Designing an antibody Fv against 3-oxoacyl-ACP synthase from the Bacillus cereus group

Target sequence: MGINELIEEQTKIKRPILTPEEQEIIEKKIIDSYTSESEILLTYFEDGRLLTCYMTVVNMNSLKRSITCTDPYHNKIKINFKDIIHIQ

Starting heavy chain (HC) and light chain (LC), each numbered sequentially: VH: QVQLVESGGGVVQPGRSLRLSCAASGFSSGDIQMHWVRQAPGKGLEWVAVIFLLSGTKSYIESVKGRFTISRDNSKNTLYLQMNSLRVEDTAVYYCALLGVPRRGLTDNWGQGTLVTVSS VL: DVVMTQSPLSLAVTLGQPASISCRSTQSLVDSNGNTELNWFQQRPGQSPRRLIYKASNRDSGVPDRFSGSESGTDFTLKISRVEAEDVGLYYCMQSLKTPYTFGQGTKVEIK

Co-folded model of the target and the binder:
């Protein structure tokens, strides 16, 4: 492991813990994006970091508890529900 | 096309337990909330419990908290309601319902109901 | 808990005439996205409920256009423009803003 990789690991955070109420709000906003095809500003946890991006929800998988989104550049991104921290 | 079939109702004495099952067929990724709703004979509808399928969060009416548990078996597409410490006032037809997204054709699916009678 | 109060509890209507059912909530049903989380359900005699209206005014798939929903603050109305024989049954409003979700008491619609 190089010096840059050691520094990256020291700056990583733990996954934030959400309340059930916060998770219900997030789930309702995901559903609204899916049904109205509307863009949302989504913050999610990935590899020790929080990322924020405009997304449109194009699929939901209730069995795997994940969503598929498209970003403004038309990339498809799969995000586990537990990694979604906030939706503006 | 989602179809819901309830089972597990019956006649039991107060203080006993029952487990209701709701078998779902044709389940799709757009189905995001599963509910139990009950209706006492000759009375109105009363919402009992929900499980949110993405978060796994559960919520109940106050009168059943600590006695009833909603759960889902993902491998069988089956919703359960474990009912412990049953009371006479729990007597009702119990419906399972899948309240999906309106524009996907899965917006409103209810079982035919299963009767639970609690009497001594 | 959000209390939903319906009126009337019983309604007898002449076939082909309009019907109106009111529902009032003890608090706003508008969520953070601006959606009003108020639903209307129909239960025909001997049948399971079905949803007619979601988000206060949107007809669910397959619901005849003689059914309409409207809102004013915390007051909600379900209208049937021309009652048909198949419209006999019980009608319920339900809020889905906050758990525990709550139904109104129900309104029985009959043909006189």
């Amino acid at each position: 492991m190089g010096i840059n990789e050691l520094i990256e690991e020291q700056t990583k955070i733990k996954r934030p813990i959400l309340t059930p109420e916060e998770q219900e709000i997030i789930e309702k906003k995901i559903i609204d994006s899916y049904t109205s095809e509307s863009e949302i500003l989504l913050t999610y946890f990935e590899d020790g970091r929080l990322l924020t991006c405009y997304m449109t929800v194009v699929n939901m998988n209730s069995l795997k508890r994940s969503i598929t989104c498209t970003d403004p550049y038309h990339n498809k991104i799969k995000i586990n529900f537990k990694d979604i921290i906030h939706i503006q | 096309q989602v179809q819901l079939v309830e089972s597990g109702g019956g006649v039991v004495q107060p203080g006993r337990s029952l487990r209701l099952s709701c078998a779902a067929s044709g389940f799709s990724s757009g189905d995001i909330q599963m509910h139990w709703v009950r209706q006492a004979p000759g009375k109105g509808l009363e919402w009992v419990a929900v499980i949110f399928l993405l978060s796994g969060t559960k919520s109940y009416i106050e009168s059943v908290k600590g006695r009833f548990t909603i759960s889902r078996d993902n491998s069988k597409n089956t919703l359960y309601l474990q009912m412990n410490s049953l009371r006479v006032e729990d007597t009702a037809v119990y419906y399972c319902a899948l309240l999906g997204v309106p524009r996907r054709g899965l917006t409103d699916n209810w079982g035919q109901g299963t009767l639970v009678t609690v009497s001594s | 808990d959000v209390v939903m109060t319906q009126s009337p509890l019983s309604l007898a209507v002449t076939l082909g005439q309009p019907a109106s059912i009111s529902c009032r909530s003890t608090q706003s049903l508008v969520d953070s996205n601006g959606n009003t989380e108020l639903n209307w359900f129909q239960q025909r005699p001997g049948q399971s409920p079905r949803r007619l209206i979601y988000k206060a005014s949107n007809r669910d798939s397959g619901v005849p256009d003689r059914f309409s929903g409207s809102e004013s603050g915390t007051d909600f109305t379900l209208k049937i423009s021309r009652v048909e024989a198949e419209d006999v049954g019980l009608y319920y409003c339900m809020q889905s803003l906050k758990t525990p979700y709550t139904f109104g008491q129900g309104t029985k619609v009959e043909i006189k």

Every structure and every change in binding described here is a computer prediction, with nothing measured at the bench.

1. LC Ser96 and Leu97 both hydrogen-bond to target Lys28 through their backbones, so what does LC Ser96Leu + Leu97Gly do? The design scores level with the starting antibody, which remains the current lead. Gly97 keeps its bond, while Leu96 only grazes Lys28. A backbone bond needs no particular side chain, which may explain the tolerance at position 97.

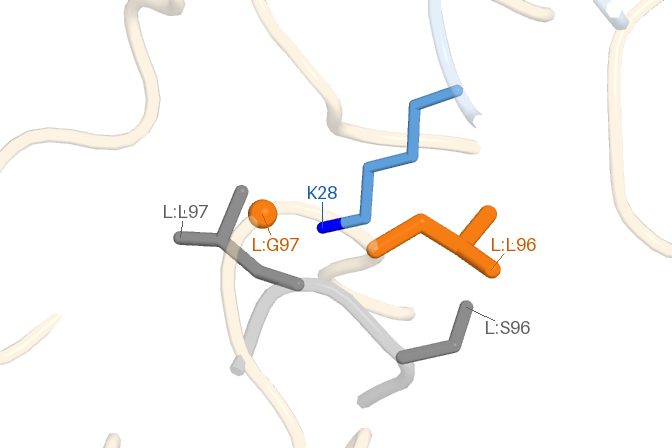
LC Ser96Leu + Leu97Gly beside target Lys28, with old side chains in gray, new ones in orange and the target in blue. Each close-up shows one of several predicted models, with close polar atoms joined by dashes; some don't hold up in repeat predictions, and the text doesn't count them.

2. HC Ser28 brushes target Ser62, and HC Ile32 rests against target Ile31 and Met60. How does HC Ser28Asn + Ile32Leu fare? It scores about even with the current lead and is set aside. Neither new residue holds a lasting contact, and the structure does not explain why losing that hydrophobic packing costs so little.

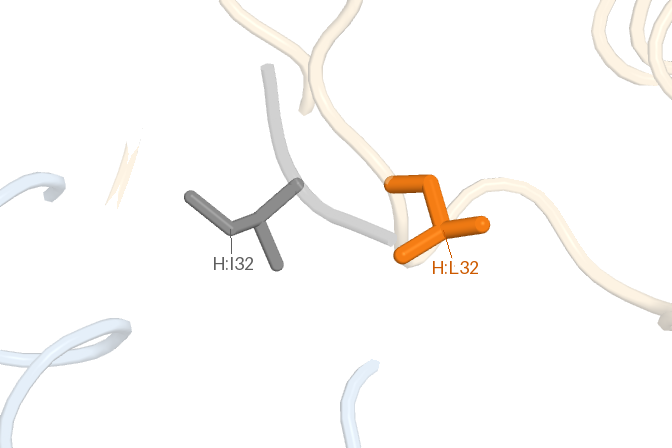
HC Ile32Leu, with the old binder overlaid on the new pose and no target residue close enough to draw.

3. What comes of HC Leu54Ser + Val101Tyr? Leu54 lies against target Glu27, Arg65 and Phe81, with a backbone hydrogen bond to Glu27, and Val101 touches target Thr35. The pair scores far below the current lead. No reliable pose emerges, so the new contacts cannot be read. Serine may leave a gap or tyrosine may crowd its site, and this design cannot separate the two.

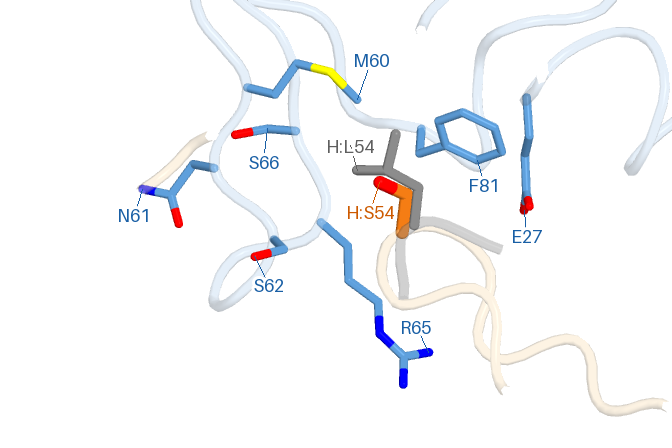
HC Leu54Ser among target residues including Glu27, Arg65 and Phe81.

4. With HC Leu53 leaning on target Ser62 and the backbone of LC Ser96 bonded to target Lys28, where does HC Leu53Phe + LC Ser96Asn land? It scores far below the current lead. Phe53 touches target Met60 as well as Ser62 and makes a backbone bond to target Glu27, while Asn96 scarcely reaches Lys28. Either mutation could be responsible on this evidence.

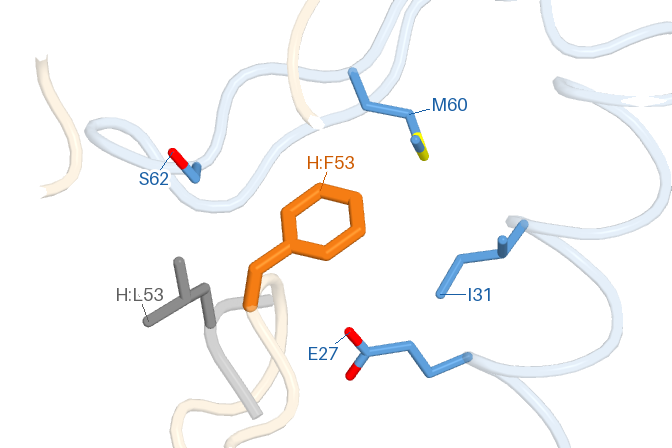
HC Leu53Phe with target Glu27, Ile31, Met60 and Ser62.

5. And what of LC Ser96Asn alone, at the residue whose backbone bonds to target Lys28? This design scores on a par with the current lead and is not kept. Asn96 again just skims Lys28, and LC Glu37 now rests against that lysine. The previous loss therefore points to HC Leu53Phe, whose ring may be too bulky despite its added contacts.

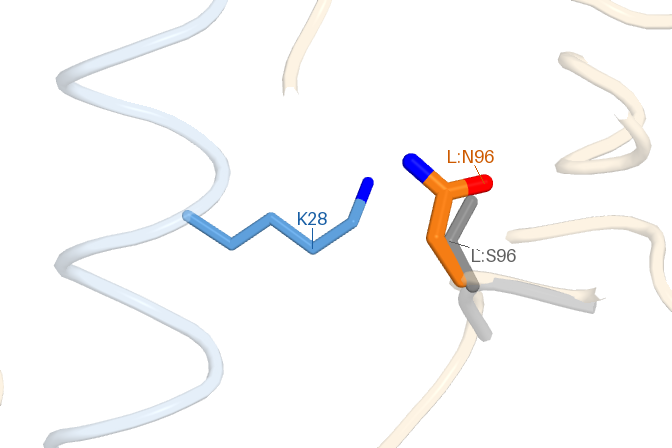
LC Ser96Asn near target Lys28, with the old binder overlaid on the new pose.

6. The ring of HC Phe52 lies against target Glu24 and Glu27, on one face of a helix. What follows from HC Phe52Ile? The result scores far below the current lead, and the antibody cannot be placed with confidence. Perhaps a short, branched, nonpolar side chain neither fills the ring's space nor offers the glutamates anything in exchange.

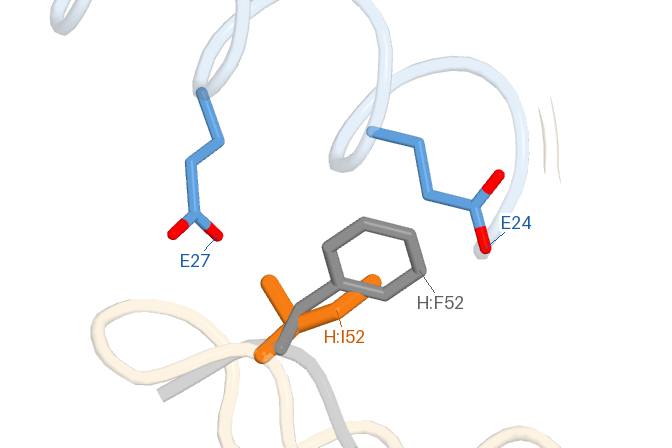
HC Phe52Ile beside target Glu24 and Glu27.

7. How about HC Phe52Lys, replacing the same ring against target Glu24 and Glu27? This one scores above the current lead and takes its place. Lys52 lies along Glu24 and forms a salt bridge with it. Its long, flexible chain probably preserves some packing while bringing a positive charge to an acidic patch.

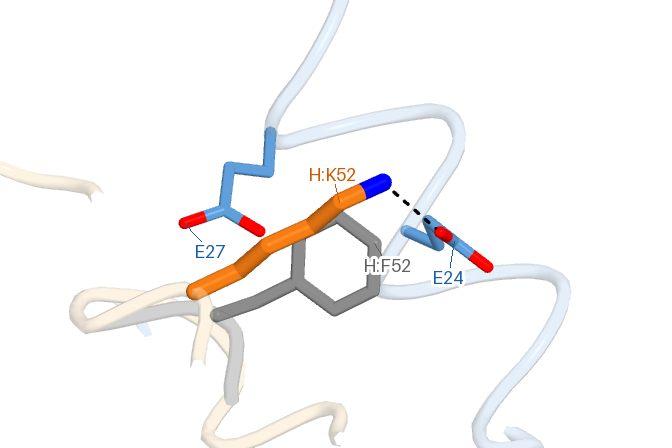
HC Phe52Lys beside target Glu24 and Glu27.

8. In the current lead, HC Ser29 hydrogen-bonds to target Tyr34 and touches target Asn59. What does HC Ser29Val bring? The design scores below the current lead. Val29 has no stable partner, HC Ile32 leaves target Ile31 and Met60, and HC Leu54 loses its backbone bond to target Arg65. Other contacts appear, including an HC Gly30 backbone bond to target Ser62, which suggests that without the small polar serine the loops settle in a less favorable position.

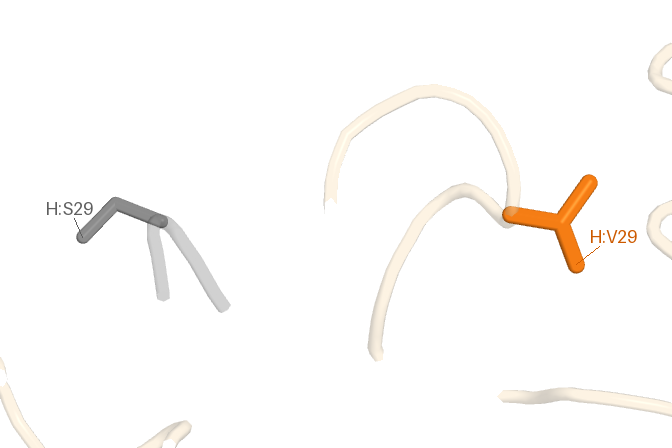
HC Ser29Val, with the old binder overlaid on the new pose and no target residue within drawing range.

9. What happens with HC Ser55Asn + Leu106Arg? Ser55 bonds to target Glu27 through both backbone and hydroxyl and touches target Gln23 and Phe81, while Leu106 meets target Tyr34. Together the mutations score far below the current lead. Asn55 keeps Phe81 and a side-chain bond to Glu27, but HC positions 54 and 55 both lose their backbone bonds to that glutamate, and Arg106 hardly reaches Tyr34. Either loss might outweigh the new bonds from HC Ser29 to target Met60 and HC Thr57 to target Glu24.

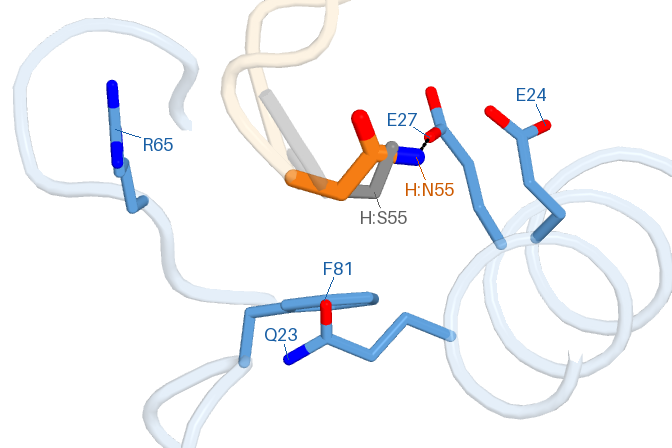
HC Ser55Asn with target Gln23, Glu24, Glu27, Arg65 and Phe81.

10. Given that HC Ser55 hydrogen-bonds to target Glu27 and LC Asn33 to target Asp32, what should we expect of HC Ser55Asp + LC Asn33Met? It scores far below the current lead, with no trustworthy pose to inspect. Aspartate would bring like charges together, and methionine cannot donate asparagine's hydrogen bond, so both are plausible causes.

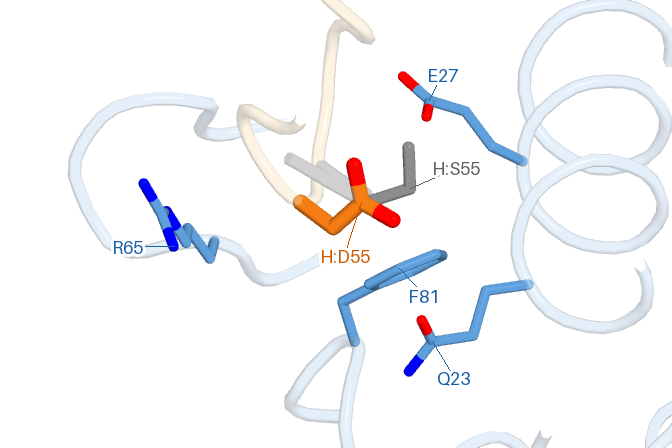
HC Ser55Asp with target Gln23, Glu27, Arg65 and Phe81.

11. HC Leu53 sits against target Ser62, and HC Gly56 only brushes target Arg65. Where does HC Leu53Asn + Gly56Ser fall? The design scores far below the current lead. Both contacts persist, Asn53 adds a backbone bond to target Glu27, and HC Leu54 reaches target Ile30, so the contacts do not explain the drop. The loop may depend on leucine's shape or glycine's backbone freedom.

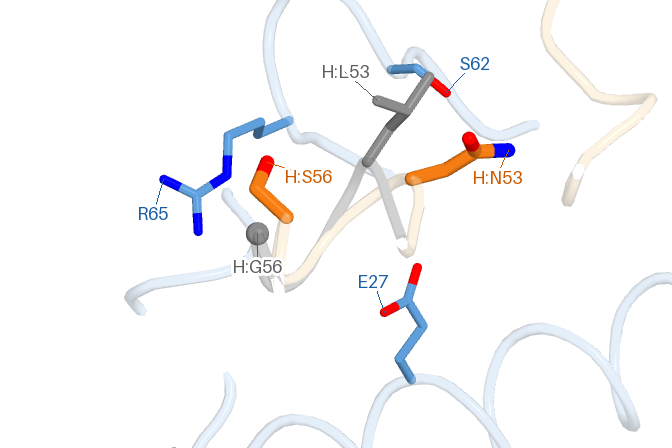
HC Leu53Asn + Gly56Ser with target Glu27, Ser62 and Arg65.

12. What does HC Leu54Ser + Val101Ile do? In the current lead, Leu54 nestles among target Glu27, Arg65 and Phe81, and Val101 among target Ile31, Tyr34, Thr35 and Met60. This combination scores far below the current lead and yields no dependable pose. Leu54Ser has now fared badly alongside both a drastic and a mild change at 101, which casts suspicion on the serine without isolating it.

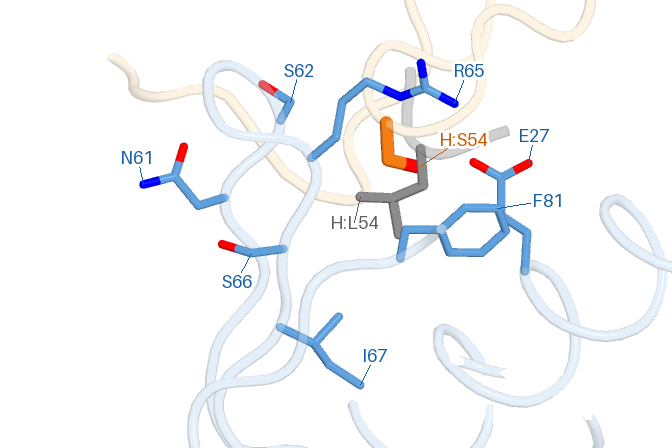
HC Leu54Ser overlaid on the earlier design's pose, with target residues including Glu27, Arg65, Ile67 and Phe81.

13. HC Gly30 makes only glancing contact with target Tyr34 and Met60, and HC Arg104 has no consistent partner. Does HC Gly30Asn + Arg104Lys change anything? It scores above the current lead, and both mutations are carried forward. Asn30 rests on Tyr34 and hydrogen-bonds to target Asn59 and the Met60 backbone. Neighboring HC Ser29 gains bonds to the backbones of target Met60 and Ser62 and touches target Asn61. Lys104 remains unengaged, so this polar network is the likelier cause, though neither mutation is tested alone.

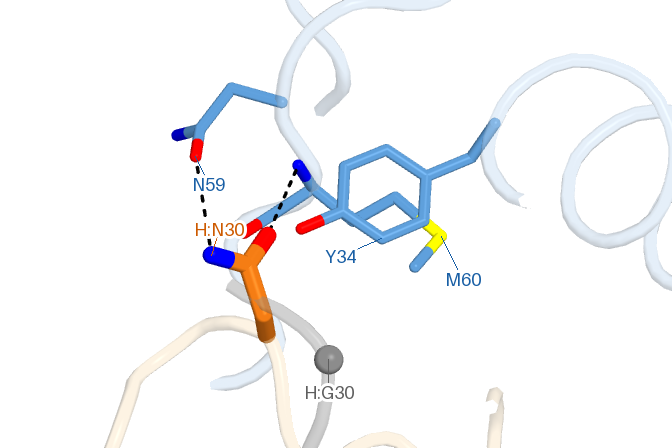
HC Gly30Asn with target Tyr34, Asn59 and Met60.

14. HC Leu54 packs beside target Phe81 and makes backbone bonds to target Glu27 and Arg65, while LC Glu37 forms a salt bridge with target Lys28 but lies near the like charge of target Asp32. How does HC Leu54Ile + LC Glu37Asn turn out? The pair scores far below the current lead. Ile54 keeps Glu27 and Phe81 but trades Arg65 for target Met60 and Ser62, and Asn37 all but loses Lys28. Giving up Arg65, the salt bridge or both could account for the drop.

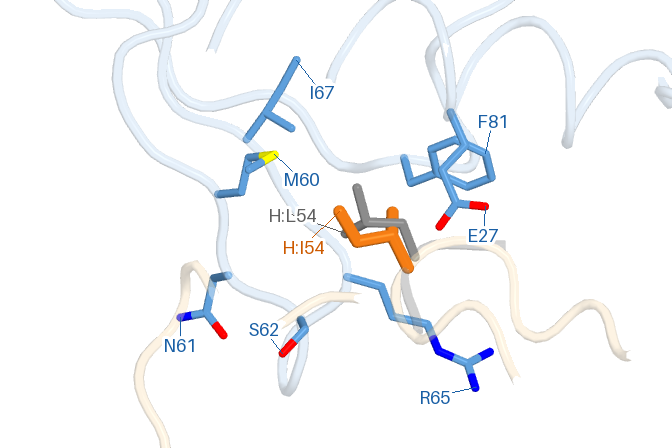
HC Leu54Ile among target residues including Glu27, Met60, Ser62, Arg65 and Phe81.

15. The backbone of HC Asp31 bonds to target Ser62, and LC Lys55 forms a salt bridge with target Asp32. What is the effect of HC Asp31Tyr + LC Lys55Glu? Scoring above the current lead, this design replaces it. Tyr31 keeps the backbone bond, and Glu55 has no regular contact. HC Arg103 shifts from target Tyr34 to Thr35 and HC Lys104 settles against both, while HC Val101 leaves target Ile31. This repacking may outweigh the lost salt bridge, but the contacts do not reveal which mutation helps.

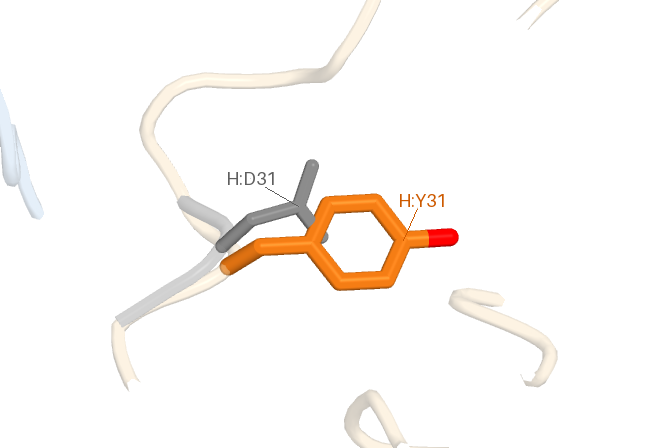
HC Asp31Tyr, with no target residue near enough to be shown.

16. HC Leu53 still leans on target Ser62, so what does HC Leu53Thr do? The design scores below the current lead. Thr53 keeps that contact and HC Asn74 meets target Leu63, but HC Tyr31 loses its backbone bond to Ser62. Leucine's size and shape may help position the neighboring loop, a reading that also fits the phenylalanine and asparagine designs.

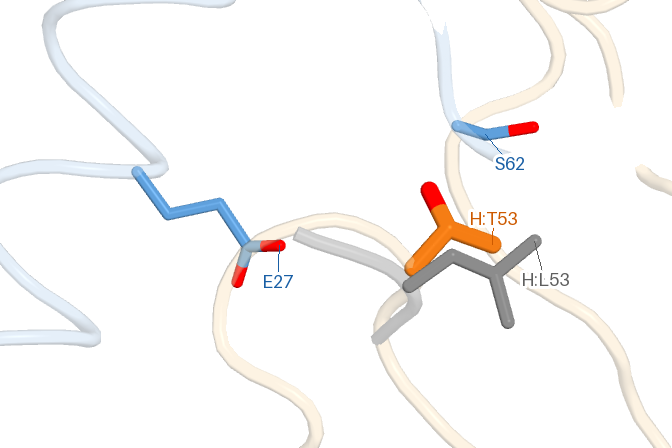
HC Leu53Thr with target Glu27 and Ser62.

The best overall is design 15, which carries HC Gly30Asn + Asp31Tyr + Phe52Lys + Arg104Lys together with LC Lys55Glu. It scores far above the starting antibody, and its interface is predicted with confidence.

Final sequence: VH: QVQLVESGGGVVQPGRSLRLSCAASGFSSNYIQMHWVRQAPGKGLEWVAVIKLLSGTKSYIESVKGRFTISRDNSKNTLYLQMNSLRVEDTAVYYCALLGVPRKGLTDNWGQGTLVTVSS VL: DVVMTQSPLSLAVTLGQPASISCRSTQSLVDSNGNTELNWFQQRPGQSPRRLIYEASNRDSGVPDRFSGSESGTDFTLKISRVEAEDVGLYYCMQSLKTPYTFGQGTKVEIK

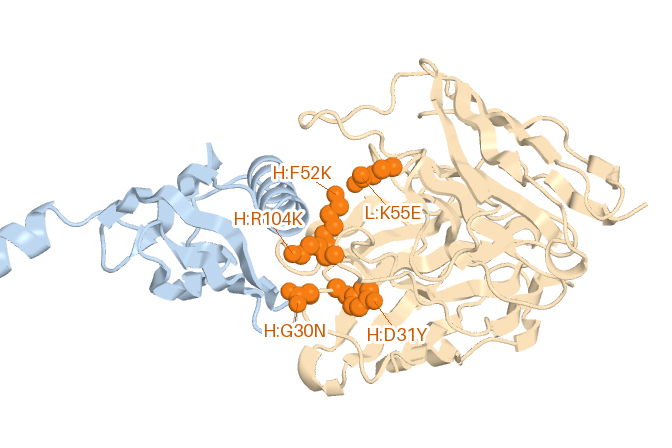
The final complex, with the target in pale blue, the binder in pale orange and the side chains that differ from the start as orange spheres.

So what does this target want from a binder? The predictions favor an interface carried mainly by the heavy chain. Its second binding loop meets the target's acidic helix, with lysine at HC 52 pairing with Glu24 and a small hydroxyl side chain at HC 55 bonding to Glu27. Leucine is favored at HC 53, against target Ser62, and at HC 54, among target Glu27, Arg65 and Phe81, although the evidence for 54 and 55 comes only from paired mutations.

Along target Asn59 to Ser62, the predictions favor compact hydrogen-bonding residues, serine at HC 29 and asparagine at HC 30. In the final model, HC Lys104 covers target Tyr34 and Thr35 and pairs with target Glu37, while LC Asp31 pairs with target Lys28 and LC Asn33 bonds to target Asp32. LC 96 and 97 and HC 28 and 32 tolerate the changes tried, and the salt bridge from LC 55 appears dispensable.

For better predicted binding, avoid short, branched hydrophobic residues at HC 29 and 52, and be wary of altering HC 53 to 56, particularly by shrinking Leu54 or placing an acid beside target Glu27. Added contacts alone are a poor guide, since several designs gain them and still score lower.